Client: The target is 3-oxoacyl-ACP reductase from Archangium: MKVSELKVVVTGAAGGLGRHFCLSLCREGASVAAVDLNADGLTSLARDAEGLPGKLRTYSADVTRPEDTGEVVRRAQAELGPLNGLVNNAGIARDGRLLKVDERREEVLRMPREQWQKVLDVNLTGPFYMAREVAAAMVESKTRPGIIINISSISRHGIVGQANYSAAKAGVAVSSRVWAQELAPFGIRVVAIAPGFVRTGLIGVMSQEALEDVVSRVPMARLGEPEEIYAGLRFSIECDYFNGRCLDIDGGLGV

The starting nanobody, numbered sequentially, is: QVQLVESGGGLVQAGGSLRLSCAVSGRTFSDYDMGWFRQAPGKEREFVAGISWDGDRTYVADSAKGRFTISRDNAKNSVYLQMDSLKPEDTALYYCAAFNMTIIPGLFFIDGSVYWGQGTQVTVSS

The predicted pose of the binder on its target:
Amino acid sequence: MKVSELKVVVTGAAGGLGRHFCLSLCREGASVAAVDLNADGLTSLARDAEGLPGKLRTYSADVTRPEDTGEVVRRAQAELGPLNGLVNNAGIARDGRLLKVDERREEVLRMPREQWQKVLDVNLTGPFYMAREVAAAMVESKTRPGIIINISSISRHGIVGQANYSAAKAGVAVSSRVWAQELAPFGIRVVAIAPGFVRTGLIGVMSQEALEDVVSRVPMARLGEPEEIYAGLRFSIECDYFNGRCLDIDGGLGV
Amino acid sequence: QVQLVESGGGLVQAGGSLRLSCAVSGRTFSDYDMGWFRQAPGKEREFVAGISWDGDRTYVADSAKGRFTISRDNAKNSVYLQMDSLKPEDTALYYCAAFNMTIIPGLFFIDGSVYWGQGTQVTVSS
Repeated sequence: MKVSELKVVVTGAAGGLGRHFCLSLCREGASVAAVDLNADGLTSLARDAEGLPGKLRTYSADVTRPEDTGEVVRRAQAELGPLNGLVNNAGIARDGRLLKVDERREEVLRMPREQWQKVLDVNLTGPFYMAREVAAAMVESKTRPGIIINISSISRHGIVGQANYSAAKAGVAVSSRVWAQELAPFGIRVVAIAPGFVRTGLIGVMSQEALEDVVSRVPMARLGEPEEIYAGLRFSIECDYFNGRCLDIDGGLGV
Repeated sequence: QVQLVESGGGLVQAGGSLRLSCAVSGRTFSDYDMGWFRQAPGKEREFVAGISWDGDRTYVADSAKGRFTISRDNAKNSVYLQMDSLKPEDTALYYCAAFNMTIIPGLFFIDGSVYWGQGTQVTVSS
């Protein structure tokens, strides 16, 4: 597939990697349906996309609500034409351990159900809703070829303090393998991308000490850049034989 | 929709103290990590301090370490910045921010979009 022929939904579009993906896709001529809960962030994104070769439309929606995901797909098709792509990028973190010992009170605190469930809802169930609605739309409109890209993480292999996040990111990687097989008869590829530690727009919030600790764990001794993850996104779009796999872009970081 | 309203700014002499407050409404306050950023004239907006959604972890920028303390009160849907030993270089427009972050031990990333307040001015005179 060519990027210039994409009519693609991007979730988590108002900031971080999602914002970078939207702008990069538009620079290469794609039509982008930018989805985020943050309406102000979407307005800012639309402003930055002005004058780019592609098209961008914004949709304020909650990916954890199935009615929102159906509505976004319907509206995006009305405004941009038949969709042929999805980037599931929306995500949150509520890091914590299974147990926390409070020595002052001599208590064993448990990870609350809500801390666990909220991450699964956004990072696992949301991608399922979006993939289902976009794939169904492509089948119904007989649109082919199509591509679904799920943003996983190096954390899918397990990181201490991220059992909820790791479970969700492992789930989207596994689901990509399953959906690739199910959707192949319809000309729809499904892949995952697993970023390592990436320098997003607010990198200045790290202490120098914390940054040095992070980069010491990466074999390449640096953070990845958003454009390096986009290179993987573009490869996934353009390589028609790449299907049902997870592309690790992590500077050689092991689990 | 998240709405953030800062207060507590003003004029103070060097060496003085201020406490900034940020009232948060529109969505569940405990869904968000919170932070303070600042922007001096002619400079880019910079991180000052951050606090996790549950209050367990805090981060303070090197320029403010030992002088500023961030806290939150989830019962009052508020986040605070206690600023002590103020210097003229702390003069800036201070913004409250709500976001979601990925935290690995010793790390603080803001991942995704940020909700911003309109800011409160802090001016530190010599």

Consultant: All structures and binding effects here are computed estimates that only experiments could confirm.

Client: The first mutant is D31T/M101V. Binder D31 hydrogen-bonds through its backbone to target R94 and forms a salt bridge with K118, while M101 grazes target A93. Is the predicted effect on affinity enhancing, neutral or detrimental?

Consultant: Detrimental, so the starting design remains the current lead. T31 keeps the backbone bond but loses the salt bridge, and V101 still grazes A93. The missing charge is a plausible cause, though the mutations come together.

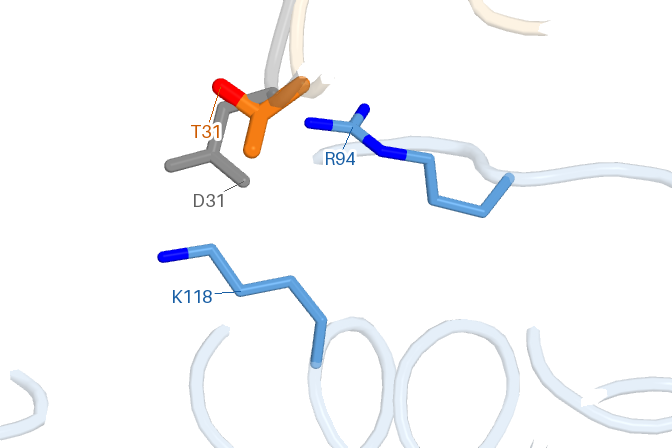
D31T beside target R94 and K118, with the old side chain gray, the new one orange and target residues blue. Only one of the repeated predictions is pictured each time, with dashes for its possible hydrogen bonds; some don't hold up in repeat predictions, and the text doesn't count them.

Client: W53 in CDR2 rests against target R94 and Q115. Does W53→K undermine the current lead?

Consultant: Yes, predicted binding weakens. K53 loses Q115 and brings a positive charge close to R94, probably replacing useful aromatic packing with repulsion.

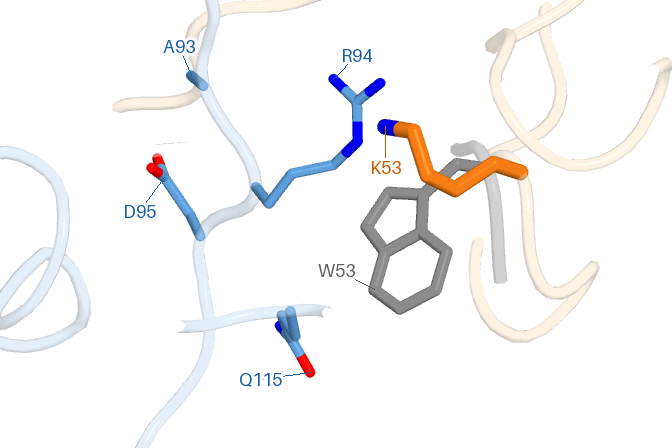
W53K with target R94, D95 and Q115.

Client: F109 in CDR3 contacts target I203 and L223. Would F109→R likely compromise the hold?

Consultant: Unlikely; the modelled hold stays about the same. R109 only brushes target V198, T200 and I203, so the phenylalanine may be contributing little.

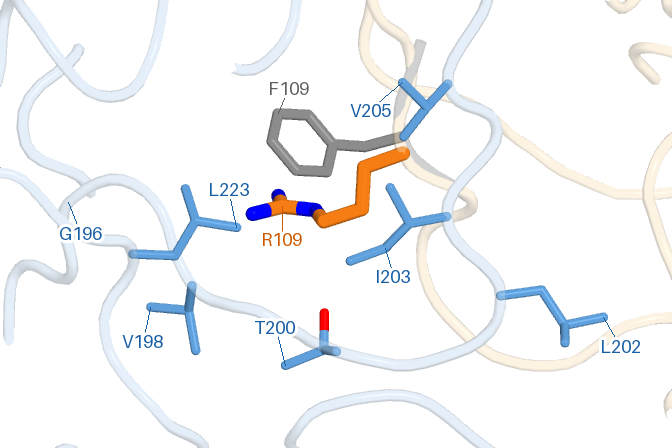
F109R with target V198, T200, I203 and L223.

Client: In CDR3, I103 lightly touches target D95 and Q162, and I110 lies against L202. How would you classify I103T/I110L?

Consultant: Neutral in the predictions, so neither is kept. T103 hydrogen-bonds to target D95, but L110 merely grazes T200, and binder F37 also loses target L202. The polar gain may offset the lost packing.

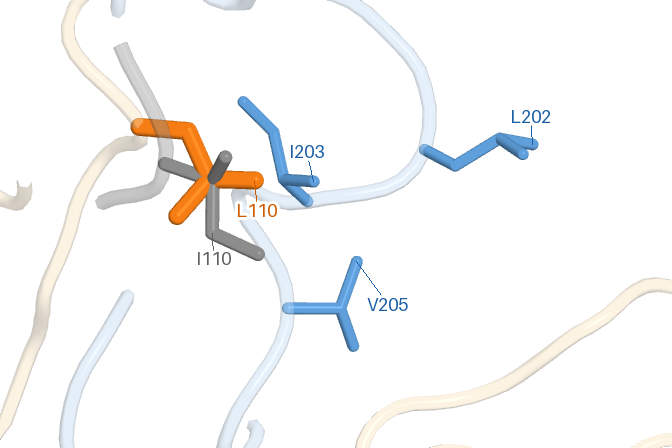
I110L with target L202, I203 and V205.

Client: Also in CDR3, T102 skims target A93 and Q162, and D111 has no steady partner. Does T102R/D111I undercut the current lead?

Consultant: No, it is predicted to build on it, and becomes the current lead. R102 hydrogen-bonds to target S155 and Q162 and lies against Y165, while I111 covers target I92 and A93. Binder L107 and F109 also pick up target L211 and F197, respectively. Longer reach at 102 and a hydrophobic side chain at 111 could both help.

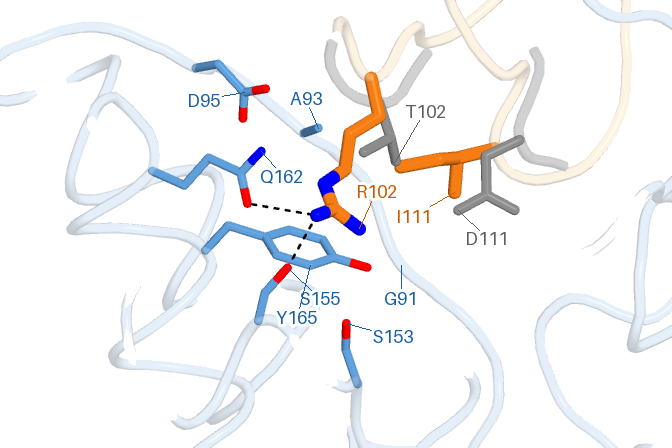
T102R and D111I with target A93, S155, Q162 and Y165.

Client: Would M101W/R102T loosen the hold, given M101's faint contact with target A93 and those R102 interactions?

Consultant: Probably not; computed binding is similar, and the current lead stays. W101 still only grazes A93, and T102 hydrogen-bonds to target D95 and Q162. Arginine thus seems replaceable, hinting that I111 matters in the earlier gain, though W101 clouds the comparison.

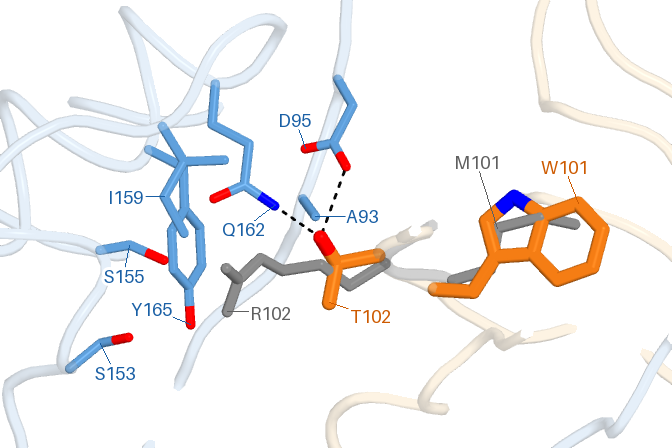
R102T and M101W with target A93, D95, Q162 and Y165.

Client: F108 in CDR3 sits against target G204, and their backbones hydrogen-bond. Is F108→L enhancing, neutral or detrimental?

Consultant: Enhancing, by prediction, and it is carried forward. L108 only brushes target M206, while binder R102 trades its hydrogen bonds to target S155 and Q162 for a salt bridge with D95. Leucine's own contacts don't explain the gain; perhaps the loop settles differently.

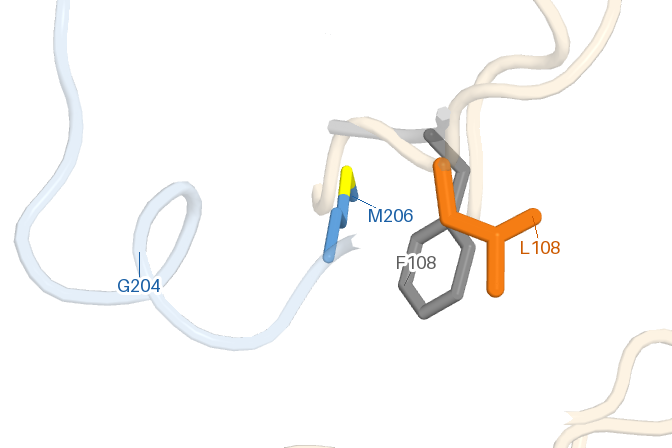
F108L with target G204 and M206.

Client: R102 now has that salt bridge and contacts target Q162 and Y165. Binder S113 touches target A14 and hydrogen-bonds to N38. Does R102G/S113D undermine the current lead?

Consultant: Yes, predicted binding is far weaker. G102 retains just a faint contact with D95. D113 keeps the N38 bond and meets target A14 and G15, but binder I111 loses target A93, and V114 loses its backbone bond to N38. Glycine may slacken the loop, or aspartate may sit poorly near target D36; their effects can't be separated.

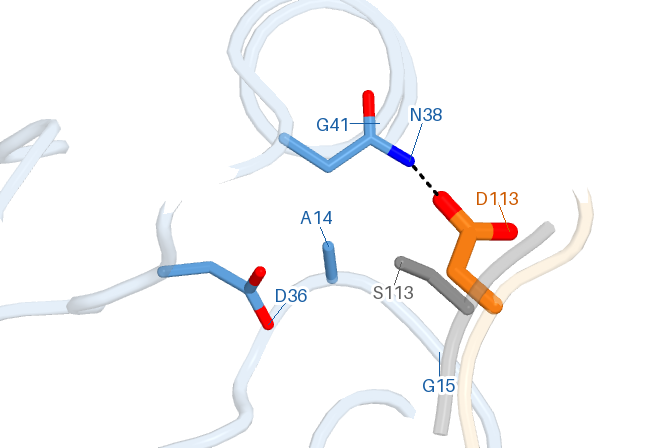
S113D with target A14, G15, D36 and N38.

Client: V114 makes that backbone bond to target N38 in the current lead. Would V114→N compromise the hold?

Consultant: Yes, the modelled hold weakens. N114 keeps the bond, and binder R102 even regains one to target Q162, so the contacts don't explain the loss. Valine may support the loop's shape better.

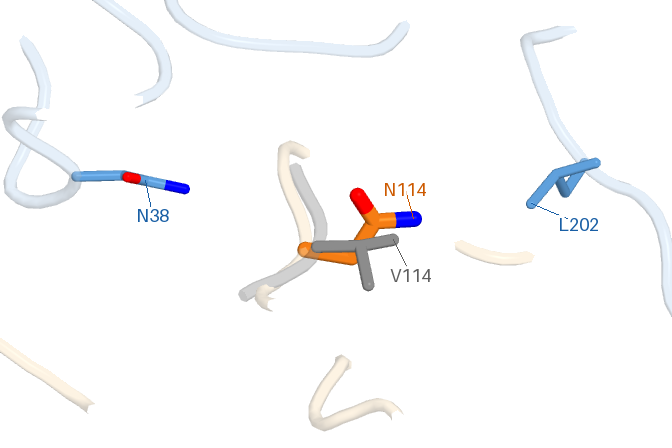
V114N with target N38 and L202.

Client: How would you classify M101→S alone, where methionine just skims target A93?

Consultant: Neutral, as computed. Serine skims A93 too, and binder I110 adds a contact with target G201. This side chain seems to matter little, which points toward D31→T as the cause of the first mutant's loss.

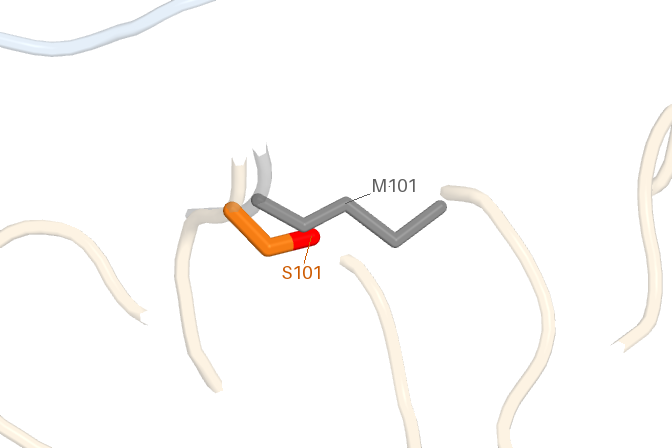
M101S, with no target residue close enough to be drawn.

Client: D31 bonds to target R94 and K118 but sits near negatively charged E114. Binder Y115 leans on target N38. Does D31E/Y115S set the current lead back?

Consultant: No, it keeps pace in the predictions. E31 preserves both the backbone bond and the salt bridge, while S115 hardly reaches N38. Either acid apparently serves at 31, and the ring at 115 seems dispensable.

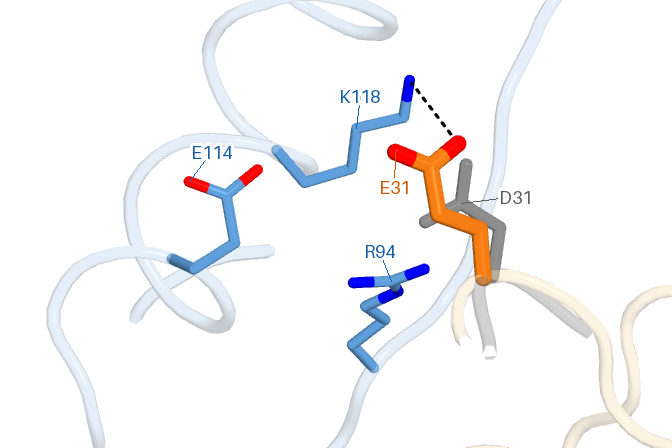
D31E with target R94, E114 and K118.

Client: I104 in CDR3 contacts target F197 and V214. Would I104→R weaken the grip?

Consultant: Unlikely; it is expected to stay about level. R104 loses V214 but keeps F197, perhaps because arginine's long hydrocarbon stem can stand in for isoleucine.

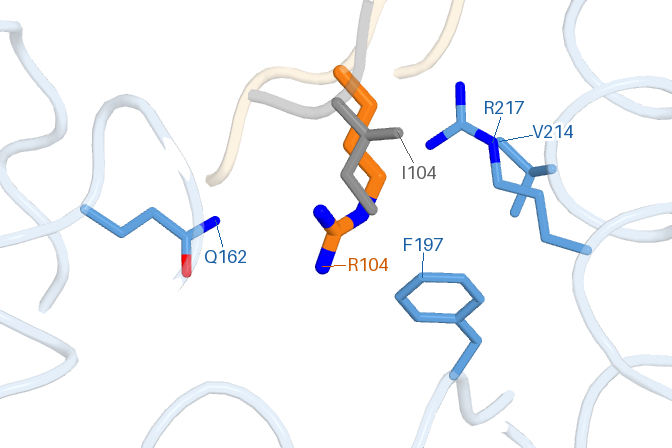
I104R with target F197, V214 and R217.

Client: And I104→W, against the same two residues: enhancing, neutral or detrimental?

Consultant: Predicted neutral, leaving the current lead unchanged. W104 keeps both contacts and adds target I159. The position appears to accept bulk without rewarding it.

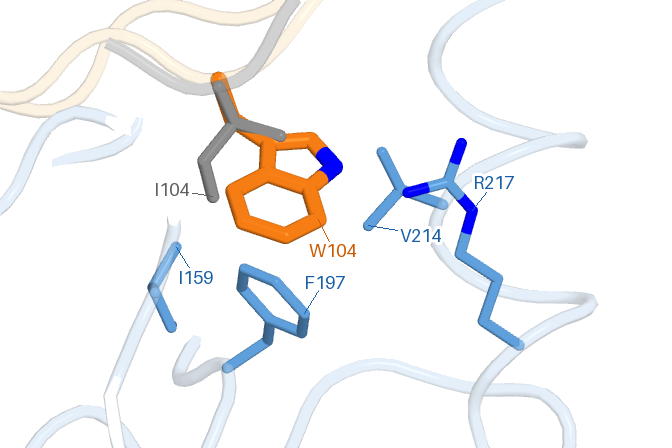
I104W with target I159, F197 and V214.

Client: W53 still rests on target R94 and Q115. Does W53→K undermine the current lead, now that CDR3 differs?

Consultant: Yes, computed binding drops here too. Lysine again loses Q115 and sits near positively charged R94, suggesting a local mismatch that the CDR3 mutations don't relieve.

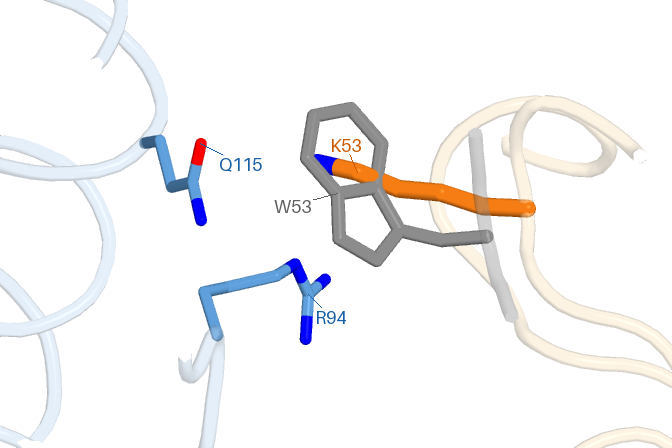
W53K with target R94 and Q115.

Client: Would Y115→R, replacing the ring against target N38, compromise the hold?

Consultant: Probably not; the modelled hold is much the same, and tyrosine stays. R115 keeps the N38 contact and hydrogen-bonds to the backbone of target L37. That bond may bring little net benefit because water competes for it.

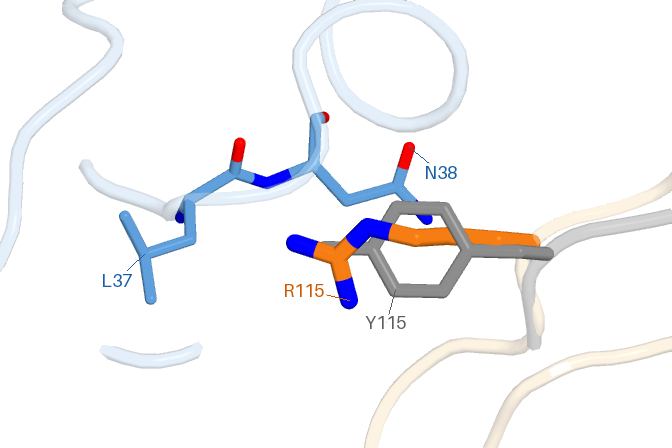
Y115R with target L37 and N38.

Client: In the current lead, F109 lies against target I203. How would you classify F109→W?

Consultant: Enhancing in the predictions, and it is kept. W109 contacts target F197, G201, L202, V214 and L223 and hydrogen-bonds to the T200 backbone. Binder G106 also gains a backbone bond to target S207, though I104 loses F197 and L107 loses V214. The larger ring, with its NH donor, probably fills this mostly hydrophobic site as neither phenylalanine nor arginine does.

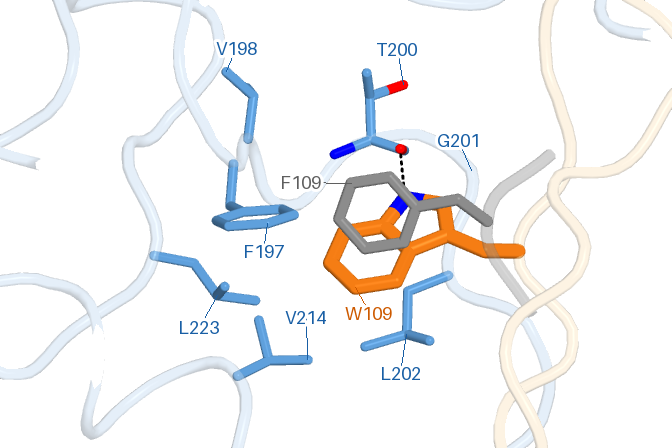
F109W with target F197, T200, G201, L202, V214 and L223.

Client: Which design is best overall?

Consultant: The one carrying T102R/F108L/F109W/D111I, which has a confidently modelled interface and is predicted to bind far better than the start: QVQLVESGGGLVQAGGSLRLSCAVSGRTFSDYDMGWFRQAPGKEREFVAGISWDGDRTYVADSAKGRFTISRDNAKNSVYLQMDSLKPEDTALYYCAAFNMRIIPGLLWIIGSVYWGQGTQVTVSS

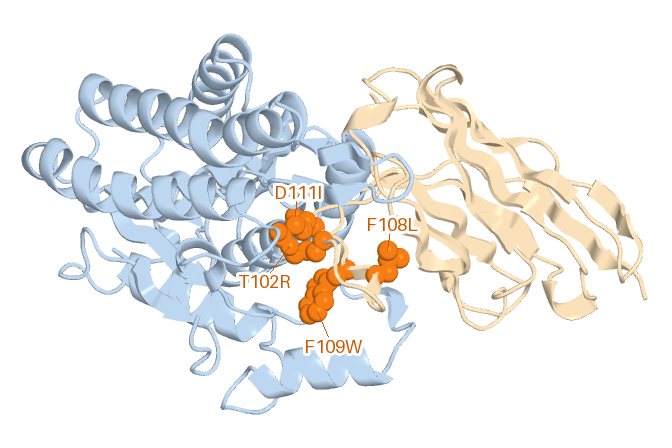
The final complex, with the target pale blue, the binder pale orange and the side chains that differ from the start as orange spheres.

Client: What does this target want from a binder?

Consultant: The predictions favor a CDR3 with a hydrophobic core: tryptophan at binder position 109 among target F197, L202, V214 and L223, leucine at 108, and probably isoleucine at 111 over target A93. In the final model, binder L107 adds packing, and L108 and I110 make backbone bonds to the target's G201–G204 stretch.

Around that core, they favor tryptophan at binder 53 against target R94 and Q115, an acid at 31 for target K118, and valine at 114. Binder 102 seems suited to a polar side chain that reaches target D95, and S113 is best left beside target N38. Binder positions 101, 104 and 115 tolerate the substitutions tried. What they suggest avoiding is lysine at 53, asparagine at 114, glycine at 102 combined with aspartate at 113, and probably loss of the charge at 31.